# Reading the interface between a nanobody and a ribonuclease P protein

Our target is the protein component of ribonuclease P from Flavobacteriales: MRYTLKKKESLKSKNYFDAIFAHGSSAKEFPIRAIYIEFNQENFSNTRIPSFSQVAFSVPKKRFKRAVDRNRIKRQLREAYRLNKHLLATPHAVIFVYLAKDEFPTVKVTKAMISLLVRVNEK

Our starting binder is a nanobody, numbered sequentially along its chain: DVQLVESGGGVVQPGGSLRLSCVASGYSISRFSMGWYRQAPGKEREKVAHILSDGRTYYADSAKGRFTISRDESKNTVYLQMNSLRPEDTAAYYCRARSYDDYEEYWGQGTLVTVSS

The predicted pose of the binder on its target:
Amino acid sequence: MRYTLKKKESLKSKNYFDAIFAHGSSAKEFPIRAIYIEFNQENFSNTRIPSFSQVAFSVPKKRFKRAVDRNRIKRQLREAYRLNKHLLATPHAVIFVYLAKDEFPTVKVTKAMISLLVRVNEK
Amino acid sequence: DVQLVESGGGVVQPGGSLRLSCVASGYSISRFSMGWYRQAPGKEREKVAHILSDGRTYYADSAKGRFTISRDESKNTVYLQMNSLRPEDTAAYYCRARSYDDYEEYWGQGTLVTVSS
Repeated sequence: MRYTLKKKESLKSKNYFDAIFAHGSSAKEFPIRAIYIEFNQENFSNTRIPSFSQVAFSVPKKRFKRAVDRNRIKRQLREAYRLNKHLLATPHAVIFVYLAKDEFPTVKVTKAMISLLVRVNEK
Repeated sequence: DVQLVESGGGVVQPGGSLRLSCVASGYSISRFSMGWYRQAPGKEREKVAHILSDGRTYYADSAKGRFTISRDESKNTVYLQMNSLRPEDTAAYYCRARSYDDYEEYWGQGTLVTVSS
């Protein structure tokens, strides 16, 4: 059985994006940075707390001008997350940002993703 | 690269007020989410207050009602007005910029606030 990445696990809320960007925690495992906030009442008072993690993948235009290149890297990041998302013990909102100027082999991207998910879980 | 310089720290009695300033150079603060963090001796750095480029603000529970974050784009400066200061507010205070363009983070060197009777 393959792990799947469901639509409800996609980070789309402007409020969550803005909270992460404003005061989210950061962890870096080159070539990936994670910016994240745990879904709990302390971080999101007066709101319904999601029971699933929600994630987004960003490849900055500054580093990759062509959309086809950005989409290929996003797919690589998404696949690495999808296969390893079980490492998150509690629901989080996460933005994964690609930091490198070059494309990396899937093995290295996946290794970095695993390390990040462990660090996000540890706080 | 953006550079951040904090100022306005000092020694103040409980109940007093201080205004911290964070002057940015290199880029306009409109390109960043700006925030204040603090670190007391022996403790981990913690969030205090944040302001988005559109003016929306976020406060830690410890700061609500006492601290106000603001921005002045004409001076390329972010402020933290701290009122009703308590001994537990004693810490080094750090300014942080998070870029909307490339998600990079920039930190100041900090300014020391001491609240003691």

The site centres on a target helix running from K14 to A22, followed by a loop at H23 and G24. Neighbouring strands contribute R33, I35 and V97. The nanobody meets the helix and loop with CDR1, CDR2 and framework residue K47, while CDR3 reaches from the helix across to the strands.

Every structure and outcome we discuss is a computer prediction, untested by experiment. Each design is built on, and compared with, the best one so far, which we call the parent sequence.

## 1. R56P and R96K

Together, the R56P and R96K substitutions are predicted to leave affinity about the same. In CDR2, R56 gives up a salt bridge to target D18, but also stops crowding the like charge of target K14. In CDR3, lysine does not keep R96's hydrogen bond to the target's A22 backbone. New contacts appear elsewhere, including a salt bridge from binder D54 to K14, so gains may offset losses. We keep the parent sequence.

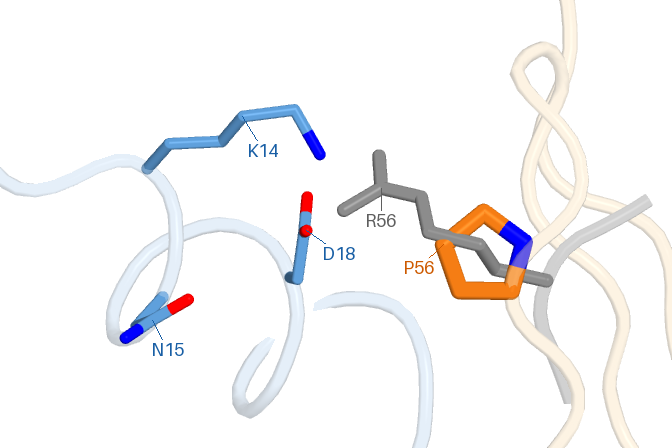
R56P, with the old side chain in gray, the new one in orange, and target K14, N15 and D18 in blue. Throughout, dashed lines are the polar contacts of just the one model drawn; the discussion ignores those that don't recur across predictions.

## 2. E104D

With E104D, affinity is expected to fall sharply. This CDR3 glutamate forms a salt bridge with target R33, and with aspartate the model finds no reliable binding arrangement. The charge is unchanged but the side chain is one carbon shorter, which suggests that reach matters here.

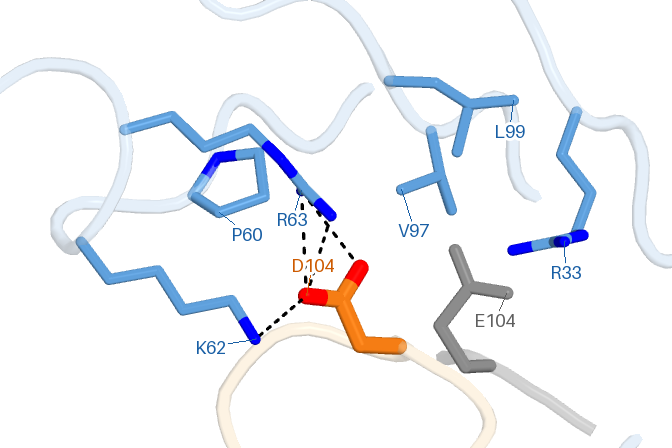
E104D, with target residues including R33, V97 and L99.

## 3. E105M

Given E105M, the binder is predicted to bind far less readily. E105, in CDR3, only grazes target S26, yet the methionine variant cannot be placed with any certainty. So faint a contact does not explain this, though losing a negative charge could matter against such a basic target.

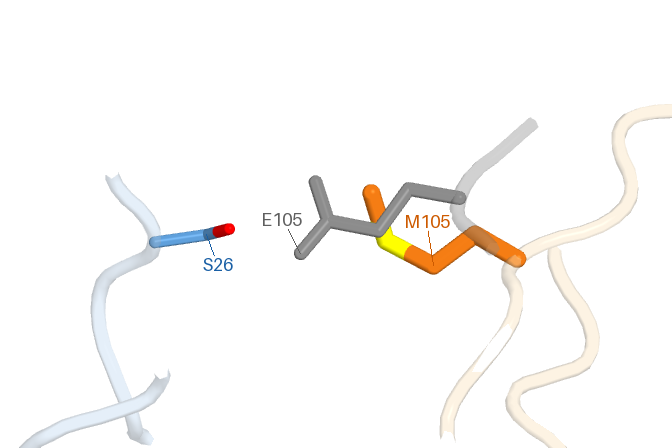
E105M beside target S26.

## 4. Y58I

The Y58I substitution severely compromises predicted affinity. In CDR2, the tyrosine ring lies against target A19, A22 and H23. With isoleucine, no dependable complex emerges. A short, branched side chain probably cannot cover that surface as a flat ring does.

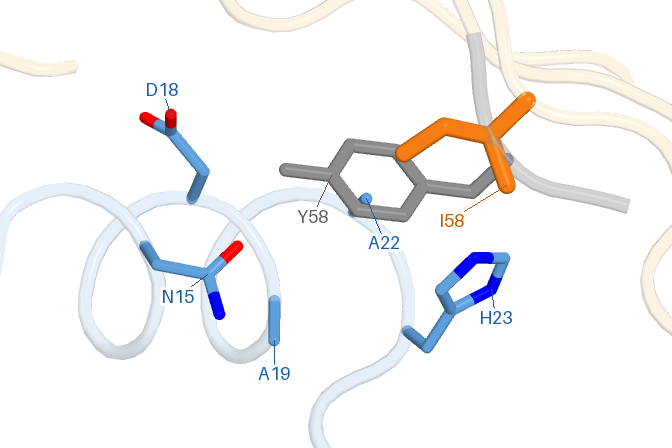
Y58I, with target residues including A19, A22 and H23.

## 5. S33G

With S33G, we expect a large drop in affinity. Binder S33, in CDR1, rests against target F21 and hydrogen bonds to the backbone of F21 and A22. The glycine variant has no well-defined placement. Removing the side chain may leave a gap or loosen the loop.

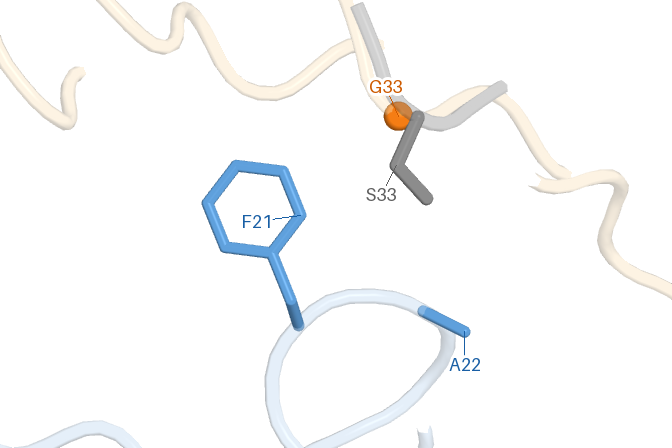
S33G laid onto the earlier design's pose, with target F21 and A22.

## 6. D102T

Carrying D102T, the binder is predicted to bind much more weakly. This CDR3 aspartate only brushes target K62 and R63, but with threonine the model cannot settle on a complex. Attraction to those positive residues, or a role in shaping CDR3, may matter more than direct contact.

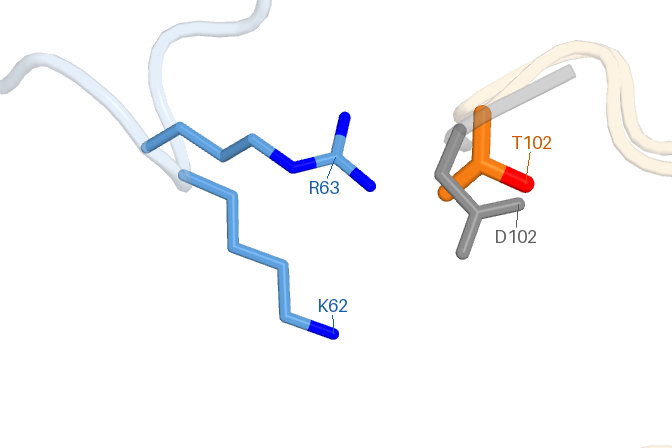
D102T beside target K62 and R63.

## 7. Y58D

The Y58D substitution cuts predicted affinity steeply. Again we remove the ring that covers target A19, A22 and H23, and again the placement becomes uncertain. Aspartate also brings negative charge near target D18, but since isoleucine fares badly too, the missing ring is the simpler inference.

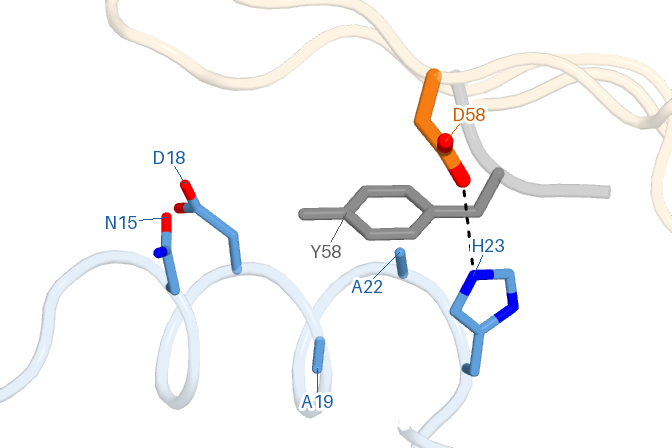
Y58D, with target residues including D18, A19, A22 and H23.

## 8. D54Y

With D54Y, affinity is expected to rise substantially. The CDR2 aspartate has no lasting contact with the target, whereas tyrosine lies against target D18 and hydrogen bonds to both K14 and D18. A ring with a polar tip seems well suited to this charged stretch of helix.

The binder's neighbouring residues adjust too. R56 no longer crowds target K14 and now hydrogen bonds to N15, L52 reaches F21, and Y58 bonds to the A19 backbone. This design becomes the parent sequence.

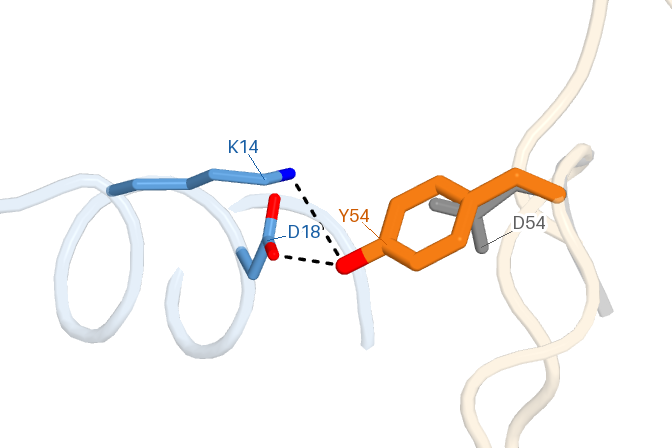
D54Y with target K14 and D18.

## 9. R98M

Given R98M, the binder is predicted to bind far less readily. In CDR3, R98 lies against the target's F21 side chain and hydrogen bonds to backbone atoms around the end of the helix, including those of I20 and G24. Methionine touches target F17 and F21 but cannot donate such bonds, and the nanobody adopts a different pose. Arginine probably fixes its position.

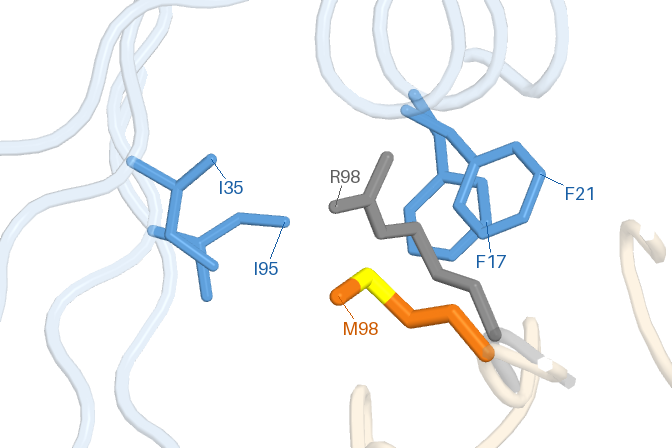
R98M, with the old binder laid onto the new pose and target F17, F21, I35 and I95 drawn.

## 10. E105Q

The E105Q substitution lowers predicted affinity. Glutamine loses the faint contact with target S26, and binder R98 loses its hydrogen bond to the F21 backbone. Glutamine is nearly the shape of glutamate but neutral, so, as with methionine, we suspect the missing charge.

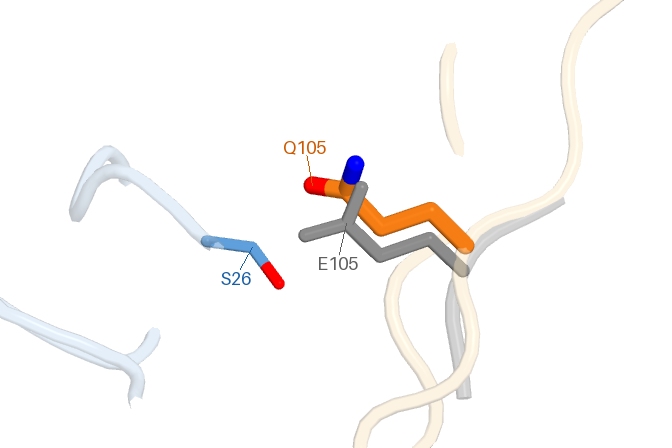
E105Q beside target S26.

## 11. S99R

With S99R, affinity is expected to stay roughly where it is. This CDR3 serine just skims target F21. Arginine puts a positive charge near target K62, at little apparent cost, perhaps because both side chains are flexible. The parent sequence stands.

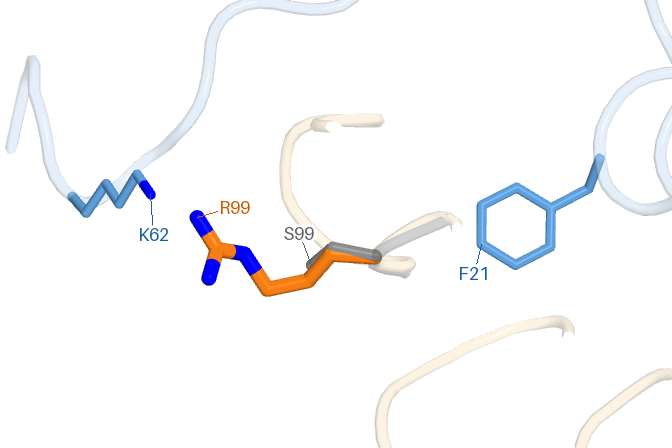
S99R with target F21 and K62.

## 12. E105D

Carrying E105D, the binder is predicted to bind more readily. Aspartate grazes target S26 just as glutamate does. Binder R98 loses its bond to the F21 backbone here too, so that loss alone is unlikely to explain the glutamine result. The series suggests a preference for negative charge, although the contacts do not tell us why shorter is better. We carry D105 forward.

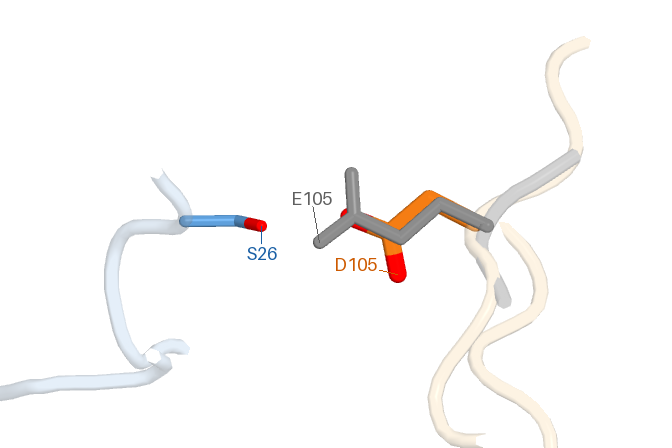
E105D beside target S26.

## 13. Y100N and D101E

Together, the Y100N and D101E substitutions boost predicted affinity. Both sit in CDR3. Asparagine keeps the contact that tyrosine makes with target F21, while the longer glutamate reaches target K62 and forms a salt bridge that aspartate lacks. Binder S33 also regains a hydrogen bond to the A22 backbone, and the backbone of binder D102 bonds to target R33. We cannot divide the credit between the substitutions, and both enter the parent sequence.

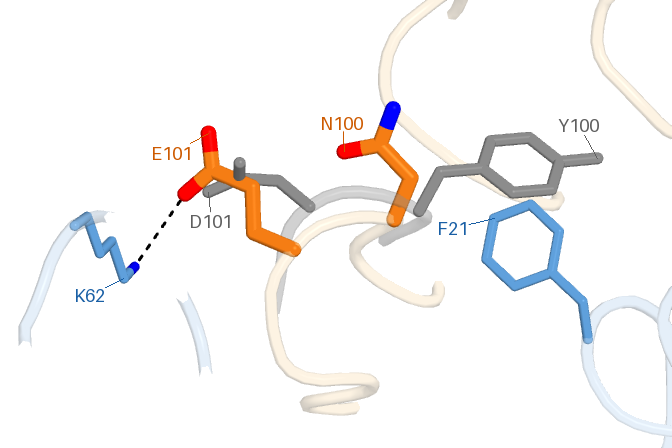
Y100N and D101E with target F21 and K62.

## 14. S99A and E101T

With S99A and E101T, we expect little change in affinity. Alanine skims target F21 as serine does. Threonine gives up the salt bridge to target K62 and only brushes P60. Unless alanine compensates, that bridge seems dispensable, so we should hesitate to credit it for the previous gain. We retain S99 and E101.

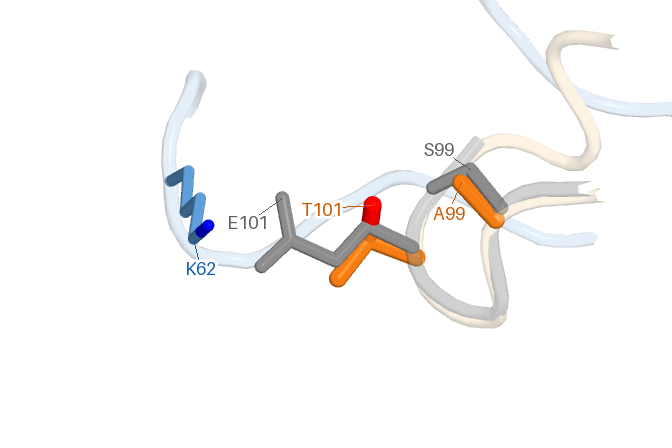
E101T and S99A, with target K62.

## 15. S33W

Given S33W, the binder is predicted to bind far more weakly. Serine fits closely against target F21 and the backbone at A22, and with tryptophan there is no trustworthy model of the complex. The large ring probably has no room so close to the helix.

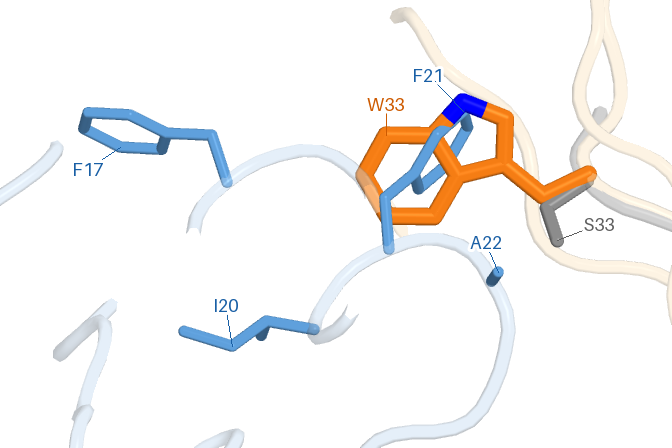
S33W laid onto the earlier design's pose, with target F17, I20, F21 and A22.

## 16. S33A

The S33A substitution largely spares predicted affinity. Alanine loses the hydrogen bonds to the target's F21 and A22 backbone but still rests against F21. Set beside glycine and tryptophan, this suggests that having a small side chain matters more than having the hydroxyl. The parent sequence keeps serine.

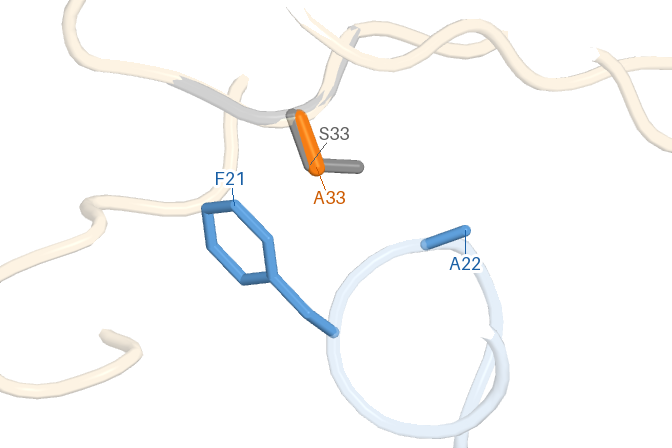
S33A with target F21 and A22.

## 17. R98W

With R98W, affinity is expected to decrease greatly. Tryptophan contacts target F21, I35 and I95, but arginine's bonds to the I20 and G24 backbone disappear. The pose shifts, and binder S33 and K47 lose their hydrogen bonds to the target backbone as well. As with methionine, hydrophobic contact seems unable to replace the polar anchor.

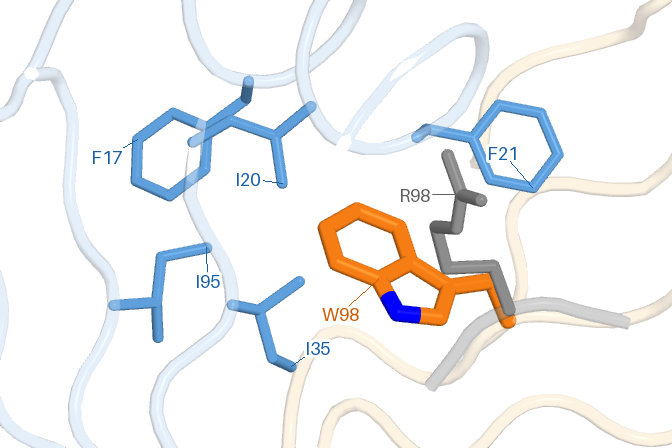
R98W, with the old binder laid onto the new pose and target F17, I20, F21, I35 and I95 drawn.

## 18. N100D and D105Y

Carrying N100D and D105Y, the binder is predicted to bind much less readily. In the parent sequence, N100 touches target F21 and D105 grazes S26, while the variant has no clear binding mode. Losing the acid at 105 fits the earlier pattern, but a new charge beside F21 could also hurt, and we cannot separate the two.

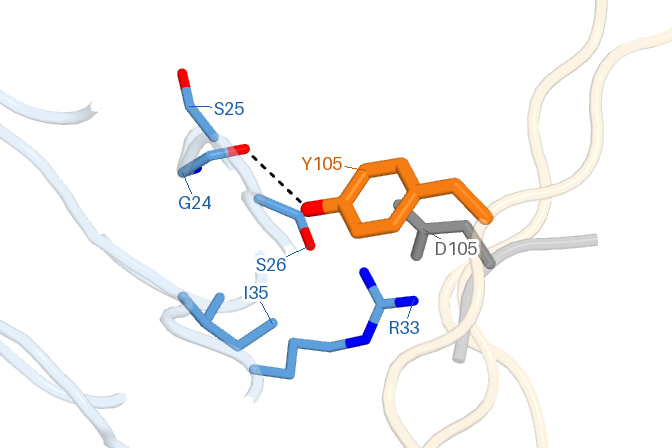
D105Y, with target residues including G24, S26 and R33.

## What this target wants from a binder

Our best design combines D54Y, E105D, Y100N and D101E. It is predicted to bind far better than the starting nanobody, through a confidently modelled interface.

Its sequence is: DVQLVESGGGVVQPGGSLRLSCVASGYSISRFSMGWYRQAPGKEREKVAHILSYGRTYYADSAKGRFTISRDESKNTVYLQMNSLRPEDTAAYYCRARSNEDYEDYWGQGTLVTVSS

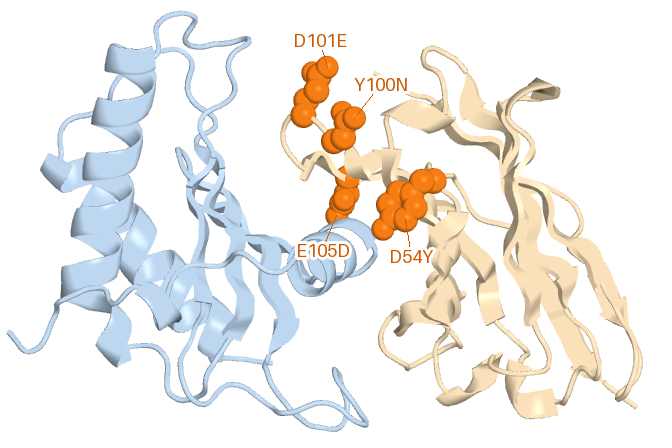
The final complex, with the target in pale blue, the binder in pale orange, and side chains that differ from the start as orange spheres.

The predictions favor a binder that surrounds target F21 and grips the exposed backbone at the end of its helix. That means arginine at binder position 98, and serine or alanine at 33. Binder K47, H50, L52 and Y103 complete this surface, though none is varied here.

Along the helix, the predictions favor tyrosine at binder position 54, facing target K14 and D18, and at 58, covering A19, A22 and H23. In CDR3 they favor particular acids: aspartate at 102, glutamate at 104 to reach target R33, and aspartate at 105. Positions 99 and 101 appear more forgiving.

The changes to avoid, on these predictions, are a hydrophobic residue at 98, glycine or a bulky ring at 33, loss of the ring at 58, a shorter acid at 104, and neutral replacements at 102 or 105. Those last two positions remind us that a residue can matter even when it makes almost no contact.